The target is a blue (type 1) copper domain-containing protein from Acetobacteraceae.

Target sequence: MSLPPMRRRELFAGAALTLAVIPAARAATARIVIDDYAFQPMELRIAAGTAVTWENRDSSPHNVVSSATPRVFRSRTMGTGEGFSFTFAEPGTYRYFCSLHPHMQAVVMVT

Starting nanobody, numbered sequentially along its chain: EVQLVESGGGVVQPGGSLRLSCVASRIPLSDHDMAWYRQTPGNQRDWLATIVVDGSTYYADSVKGRFTVSRDNAKNTVYLQMNSLRPEDTALYYCRDEDDSYWGQGTLVTVSS

Here is the predicted structure of the unmutated complex.
């Protein structure tokens, strides 16, 4: 299988095409655990398209709130064992916190 | 503009009770997680209680068993019933819209003998 010729910008990738049989790729996933009033890990590095799941393992309730204005994501308040998921489609740095305990801060770095 | 107005603060003796109210305008409280916080001078605001849209409630350990958060959607009002008050409960009490991060102006509670 070959690609059609492309505009100059697109042609910098070269002309050779091989038929690749790519299995259905599973979207990347990652997990953040909330325990002892902390997000673990506090710094998470992921590729764009990764689905991140937070799970509260603390006896205290917590939430996950983007520091951006307007908010990029926010969870409801989560009791012990409850969770929240968000898929990071765009590269960027996404700081967030628990609004119930604002000292609990963390970041997701998406490339 | 969203406004949250707290009321019901005052001076009470230790062991006493107060009921705080938070009336909201321009947001339907039935669709928002609402919370109570308090603040003493020189400190950050401390979270006390949350009522979730589904009616679930959560409390900080320092107030669990003494404080009760509730909501009356018809009056667009959130309440904080405070029982067995202690001098360390003296603070400025705020309600907050957790979904959109709006705060009220606060109502002062003073617990002293």
């Amino acid at each position: 299988m070959s690609l059609p010729p492309m505009r100059r910008r697109e042609l910098f990738a070269g002309a050779a095409l091989t038929l690749a049989v790519i299995p259905a790729a599973r979207a990347a996933t990652a997990r953040i655990v909330i325990d002892d009033y902390a997000f673990q890990p506090m710094e998470l590095r992921i590729a764009a398209g990764t689905a991140v799941t937070w799970e509260n393992r603390d006896s205290s309730p917590h939430n996950v709130v983007s520091s951006a204005t307007p908010r990029v994501f926010r969870s409801r308040t989560m009791g012990t064992g409850e969770g929240f998921s968000f898929t990071f489609a765009e590269p960027g740095t996404y700081r967030y916190f628990c609004s119930l305990h604002p000292h609990m801060q963390a970041v997701v770095m998406v490339t | 503009e969203v406004q949250l107005v707290e009321s019901g603060g005052g001076v009470v003796q230790p062991g006493g009770s107060l009921r705080l109210s938070c009336v909201a305008s321009r947001i339907p409280l039935s669709d928002h997680d609402m919370a109570w916080y308090r603040q003493t001078p020189g400190n950050q605001r401390d979270w006390l209680a949350t009522i979730v849209v589904d009616g679930s409630t959560y409390y900080a350990d320092s107030v669990k068993g003494r404080f009760t958060v509730s909501r009356d959607n018809a009056k667009n009002t959130v309440y904080l019933q405070m029982n067995s008050l202690r001098p360390e409960d003296t603070a400025l009490y705020y309600c907050r819209d957790e979904d959109d991060s709006y705060w009220g102006q606060g109502t002062l509670v003073t617990v002293s003998s």

Every structure and binding outcome described here is a computed prediction, not a measurement.

## Round 1: p.Ser56Arg

Ser56, in the nanobody's CDR2, has no lasting contact with the target. With arginine there, the design is superior by the score and becomes the reference, the best so far. Arg56 forms a salt bridge with target Glu82, probably helping by reaching a charge that serine cannot.

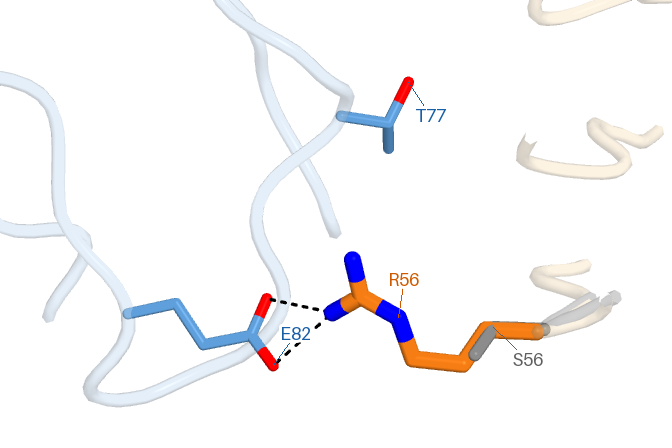
The p.Ser56Arg site, with the old side chain gray, the new one orange, and target Thr77 and Glu82 blue. Each close-up shows one of several predicted models, with close polar atoms joined by dashes; the description keeps to bonds found in a majority of the models.

## Round 2: p.Tyr58Phe

Tyr58 in CDR2 rests against target Pro61, Thr77 and Gly79 and hydrogen-bonds to Glu82. Phenylalanine proves superior by the score and is carried forward. The ring keeps its packing while the hydrogen bond disappears, so the contacts alone do not explain the gain.

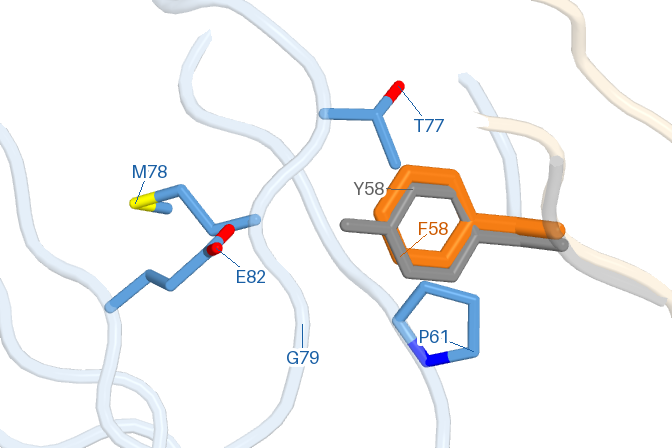
The p.Tyr58Phe mutation beside target Pro61, Thr77, Gly79 and Glu82.

## Round 3: p.Asp33His/p.Asp99Gln

Asp33 in CDR1 and Asp99 in CDR3 both form salt bridges with target Arg76, and Asp99 also contacts target Arg74. By the score, the double mutant is far inferior, and the reference stands. No reliable binding arrangement emerges. Removing both acids around one arginine is a plausible cause, though their separate effects are unknown.

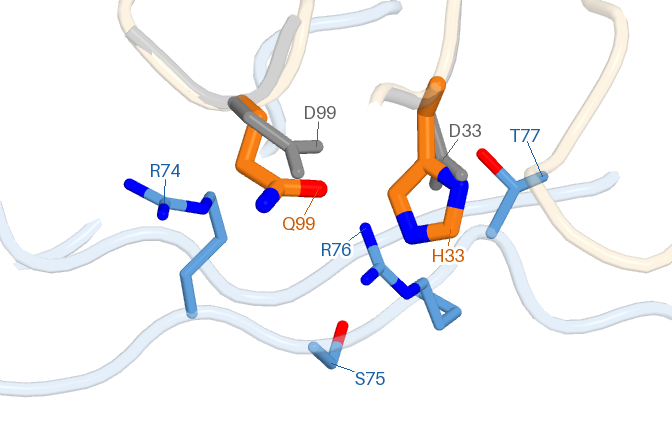
The p.Asp33His/p.Asp99Gln variant laid onto the reference pose, near target Arg74 and Arg76.

## Round 4: p.Val53Pro/p.Ser101Glu

Val53 in CDR2 leans on target Arg76, while Ser101 in CDR3 hydrogen-bonds to target Arg71. The pair is far superior by the score, and both mutations enter the reference.

Pro53 keeps the packing, and Glu101 forms salt bridges with target Arg71 and Arg74. In CDR1, the Asp31 backbone gains a hydrogen bond to target Arg76, and Asp33 gains hydrogen bonds to target Thr77. Better charge pairing and a stiffer CDR2 may both contribute, but neither mutation is tested alone.

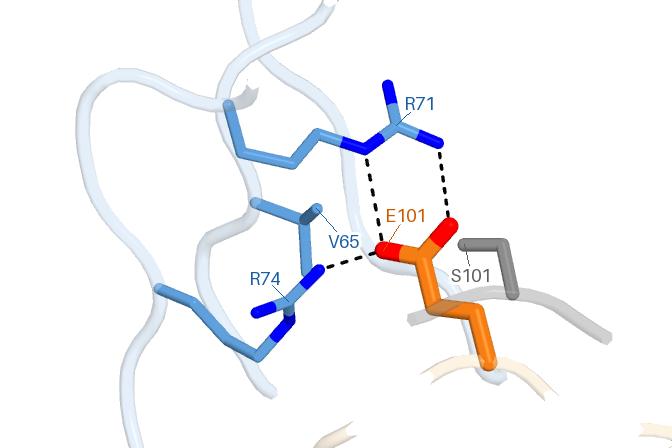
The p.Ser101Glu mutation with target Val65, Arg71 and Arg74.

## Round 5: p.Asp31Ile/p.Glu98Val

Asp31 in CDR1 holds target Arg76 through its backbone, and Glu98 in CDR3 hydrogen-bonds to target Ser99. This variant is far inferior by the score and is dropped. Ile31 makes no stable contact, Val98 sits against target Leu100, and binder Asp33 and Asp99 lose their salt bridges to target Arg76. The new hydrophobic contact apparently cannot replace that polar network.

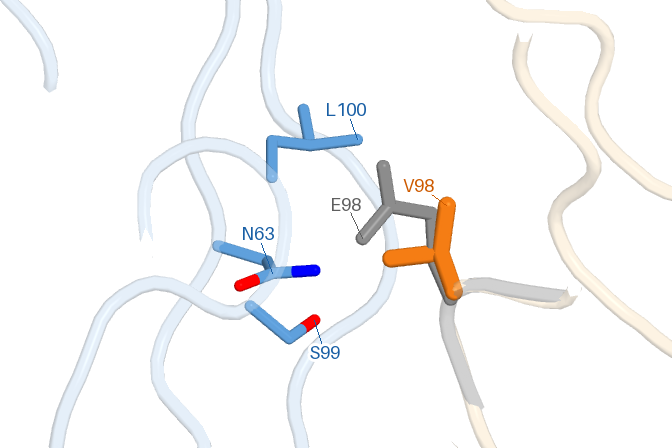
The p.Glu98Val mutation near target Ser99 and Leu100, with the old binder laid onto the new pose.

## Round 6: p.Asp99Glu

Binder Asp99 pairs with target Arg76 and makes a backbone hydrogen bond to target Arg74. Lengthening it leaves the score about level, so aspartate stays. Glu99 preserves the salt bridge, suggesting that charge matters more here than exact length. Binder Pro53 loses its contact with target Arg76 at no evident cost.

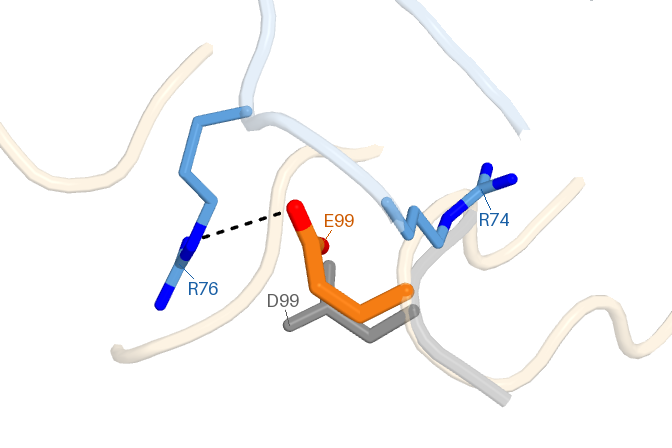
The p.Asp99Glu mutation beside target Arg74 and Arg76.

## Round 7: p.Asp33Tyr/p.Glu98Thr

Binder Asp33 engages target Arg76 and Thr77, and binder Glu98 bonds to target Ser99. The result is far inferior to the reference by the score. The nanobody shifts, with Tyr33 meeting target Pro61, Thr77 and Gly79, and Thr98 meeting target Thr77 and Leu100. Lost charge and added bulk may together displace it.

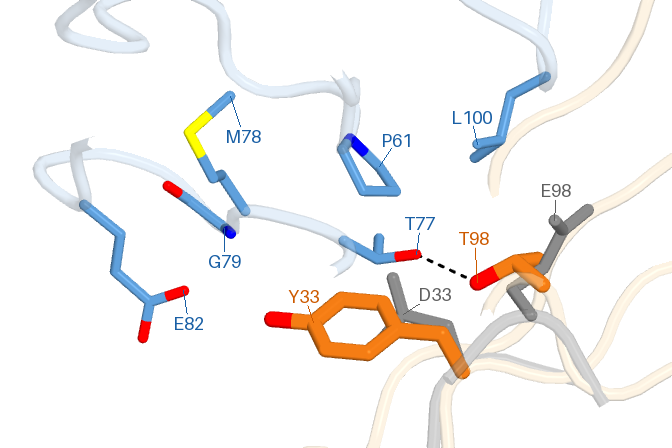
The p.Asp33Tyr/p.Glu98Thr mutations near target Pro61, Thr77, Gly79 and Leu100, with the old binder laid onto the new pose.

## Round 8: p.Arg96Gln

Arg96 in CDR3 only grazes target Ser99. Glutamine is roughly equivalent by the score and is not adopted. It finds no steady partner, so this position seems to contribute little.

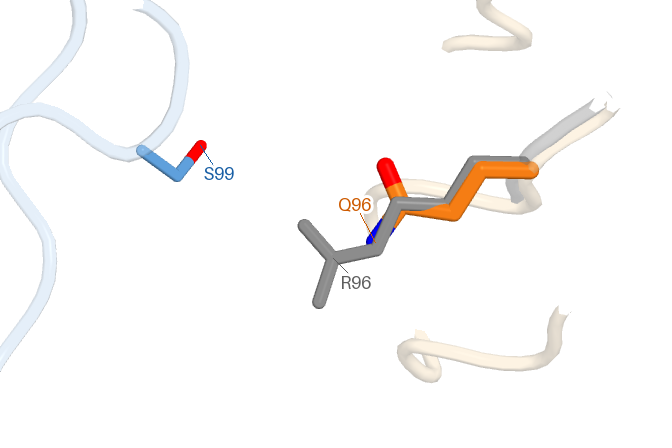
The p.Arg96Gln mutation near target Ser99.

## Round 9: p.Thr50Arg/p.Glu101Phe

Thr50 in CDR2 brushes target Thr77 and Leu100, while binder Glu101 bridges target Arg71 and Arg74. Changing both gives a design far inferior by the score, and neither change is kept. Arg50 contacts target Thr77 and Leu100 more closely, and Phe101 lies against target Val65, Arg71, Phe97 and Ser99. The salt bridges from binder positions 99 and 101 vanish, which probably outweighs the added packing.

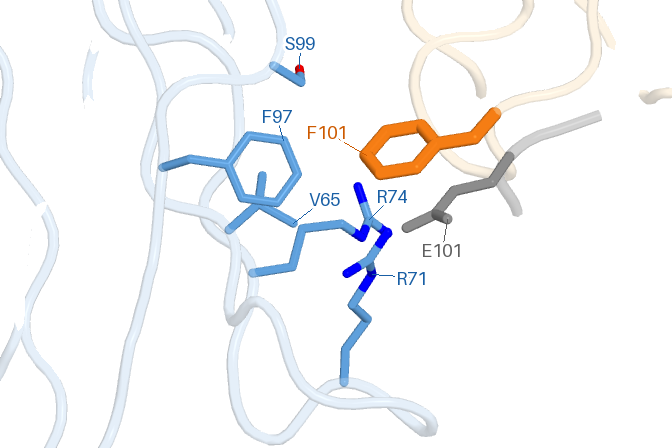
The p.Glu101Phe mutation among target Val65, Arg71, Arg74, Phe97 and Ser99.

## Round 10: p.Asp33Gln

Binder Asp33 combines a salt bridge to target Arg76 with hydrogen bonds to target Thr77. The neutral amide is inferior by the score, so aspartate remains. Gln33 keeps those hydrogen bonds and still touches the arginine, but the salt bridge is gone, as is binder Asp31's backbone bond. The negative charge itself thus appears valuable.

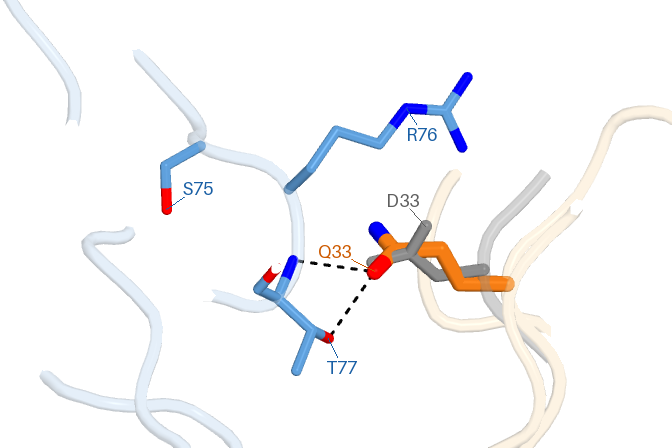
The p.Asp33Gln mutation with target Ser75, Arg76 and Thr77.

## Round 11: p.Asp31Ser

Binder Asp31 hydrogen-bonds to target Arg76 through its backbone. With serine the score hardly moves, and the reference is unchanged. Ser31 only skims that arginine, implying that neither this acid nor its backbone bond is essential.

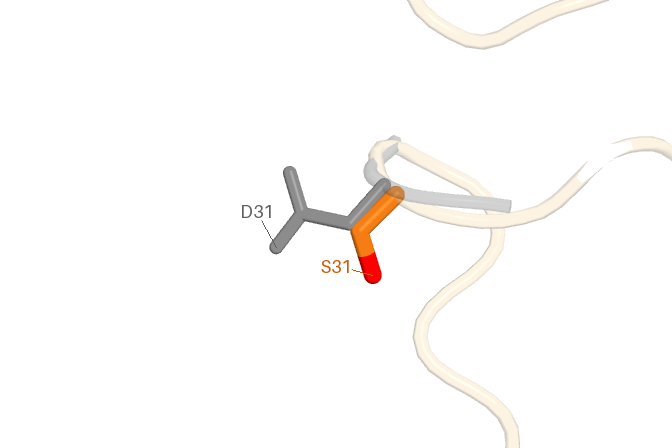
The p.Asp31Ser mutation, with no target residue near enough to draw.

## Round 12: p.Pro53Ser

Pro53 in CDR2 lies against target Arg76. By the score, serine is inferior, and proline stays. Ser53 hydrogen-bonds to the arginine, but binder Asp33 loses a bond to target Thr77. Since proline's contact disappears harmlessly in round 6, its value may lie in shaping the loop.

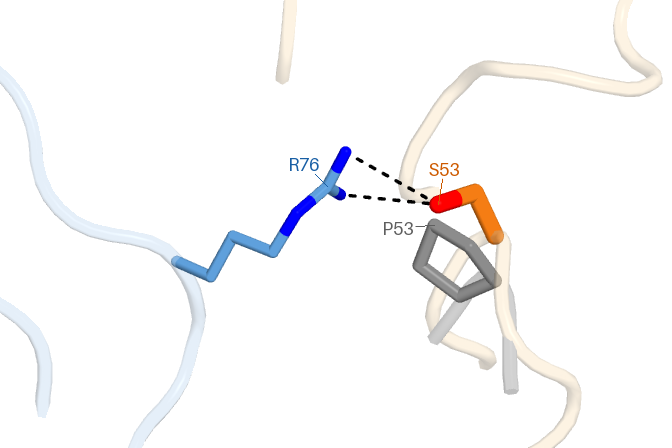
The p.Pro53Ser mutation beside target Arg76.

## Round 13: p.Glu98Thr

Binder Glu98, the hydrogen-bond partner of target Ser99, now changes alone. The mutant is far inferior by the score and is discarded. Thr98 bonds to Ser99 through its own backbone and touches target Leu100, while binder Asp31, Asp33 and Pro53 lose interactions with target Arg76. Glutamate may therefore keep the wider interface aligned, and its loss could also account for rounds 5 and 7.

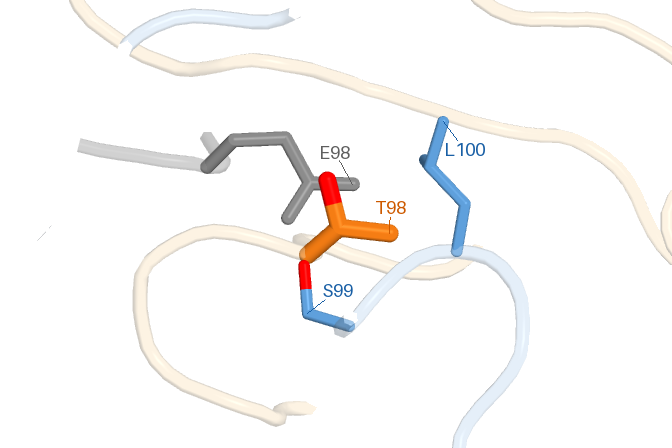
The p.Glu98Thr mutation with target Ser99 and Leu100.

## Round 14: p.Phe58Ser

The ring of binder Phe58 covers target Pro61, Thr77 and Gly79. Serine leaves the design far inferior to the reference by the score. It reaches only Pro61 and is probably too small to cover this patch.

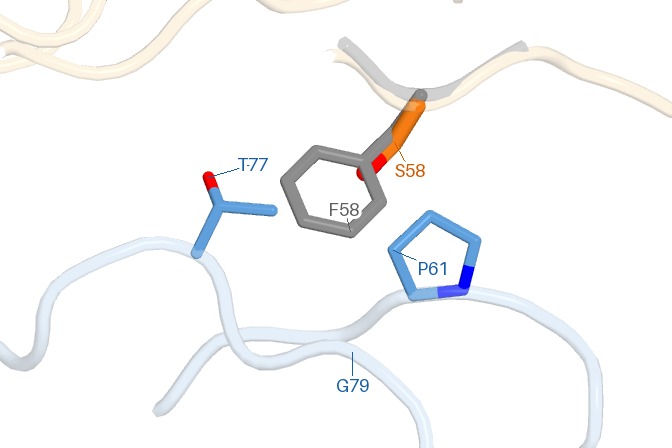
The p.Phe58Ser mutation facing target Pro61, Thr77 and Gly79.

## Round 15: p.Phe58Ile/p.Asp99Gln

Binder Phe58 spans that same patch, and binder Asp99 holds target Arg74 and Arg76. Far inferior by the score, this combination is set aside. Ile58 touches only target Pro61, and Gln99 merely brushes target Arg74. Reduced packing, the missing salt bridge or both could be responsible.

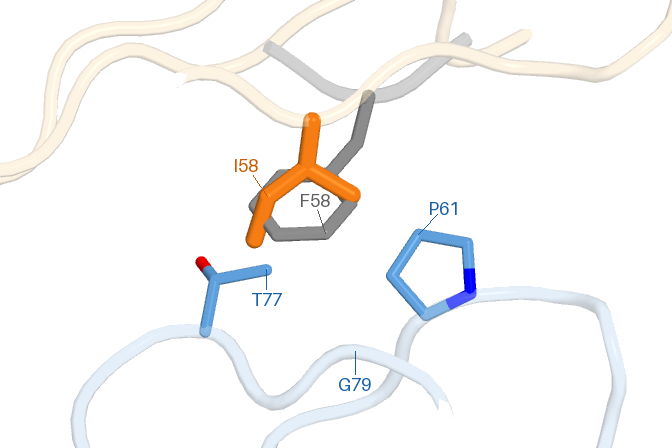
The p.Phe58Ile mutation facing target Pro61, Thr77 and Gly79.

## Round 16: p.Pro53Trp/p.Asp99Gln

Binder Pro53 and Asp99 both meet target Arg76, by packing and by charge respectively. Their replacement is inferior by the score, and the reference holds. Trp53 and Gln99 both lie against the arginine without balancing its charge. Losing the salt bridge or proline's rigidity may explain the decline.

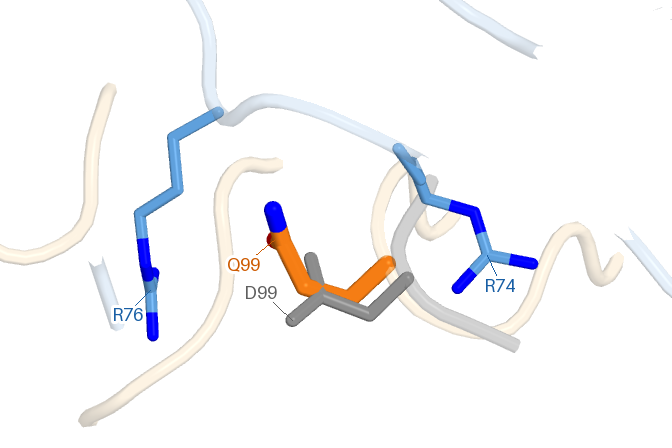
The p.Asp99Gln mutation near target Arg74 and Arg76.

## Round 17: p.His32Glu

His32 in CDR1 makes only glancing contact with target Arg76. Glutamate is on a par by the score and is not retained. Glu32 stays just as peripheral, although binder Glu98 gains a salt bridge to target Arg74. Simply adding an acid near the arginines seems insufficient.

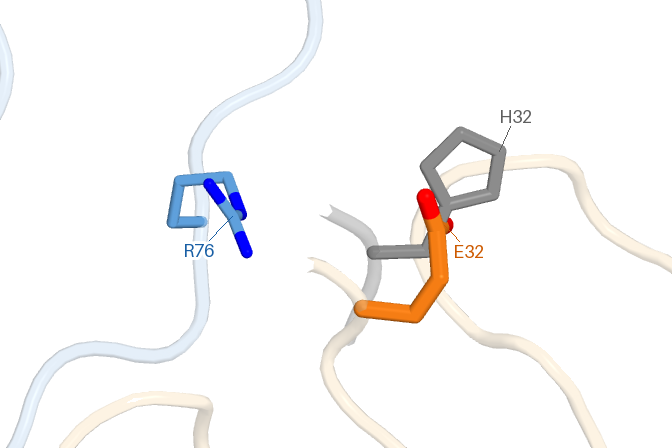
The p.His32Glu mutation near target Arg76.

## Round 18: p.Asp33Gly/p.Asp99Gly

Binder Asp33 and Asp99 supply the salt bridges to target Arg76. Without their side chains, the design is far inferior to the reference by the score. The nanobody shifts, leaving Gly33 without a steady partner and the Gly99 backbone bonded to target Arg71. Lost charge and looser loops are likely causes.

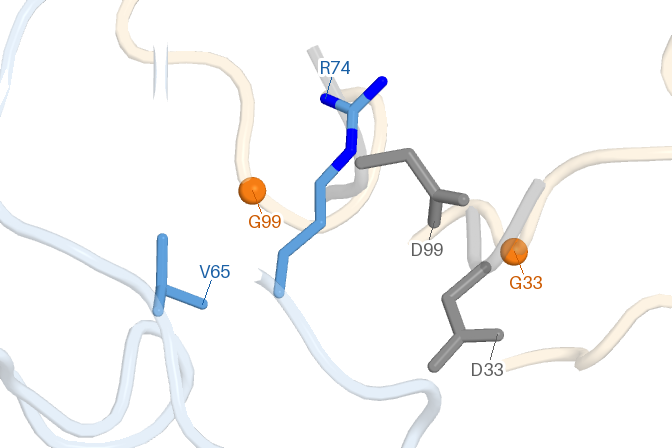
The p.Asp33Gly/p.Asp99Gly mutations with target Val65 and Arg74, the old binder laid onto the new pose.

## What the predictions favor

The best design is the round 4 reference, p.Val53Pro/p.Ser56Arg/p.Tyr58Phe/p.Ser101Glu. It is far superior to the start by the score, and its interface is confidently predicted.

Its sequence: EVQLVESGGGVVQPGGSLRLSCVASRIPLSDHDMAWYRQTPGNQRDWLATIVPDGRTFYADSVKGRFTVSRDNAKNTVYLQMNSLRPEDTALYYCRDEDDEYWGQGTLVTVSS

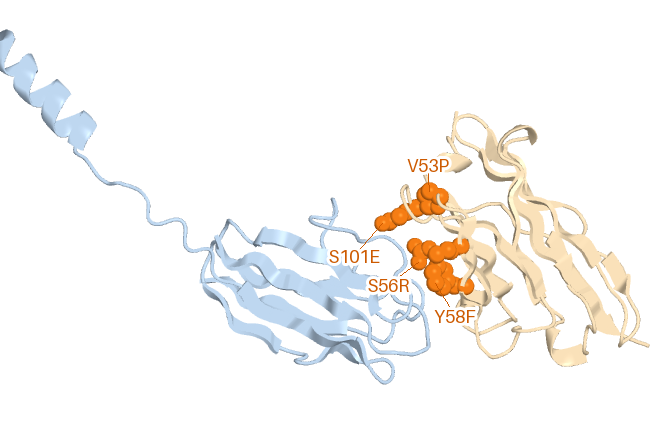
The whole final complex, with the target pale blue, the binder pale orange and the changed side chains as orange spheres.

The predictions favor well-placed acids facing the target's arginines: binder Asp33 and either aspartate or glutamate at 99 for target Arg76, and binder Glu101 for target Arg71 and Arg74. They also favor keeping binder Glu98 beside target Ser99.

In CDR2, they prefer proline at 53, arginine at 56 to reach target Glu82, and phenylalanine at 58 across target Pro61, Thr77 and Gly79. Framework Tyr37 and Trp47 also contact the target but are untested, while binder positions 31, 32 and 96 tolerate the single polar changes tried.

For predicted affinity, avoid neutralizing the central acids, shrinking the ring at 58, or trading charge pairs for hydrophobic bulk.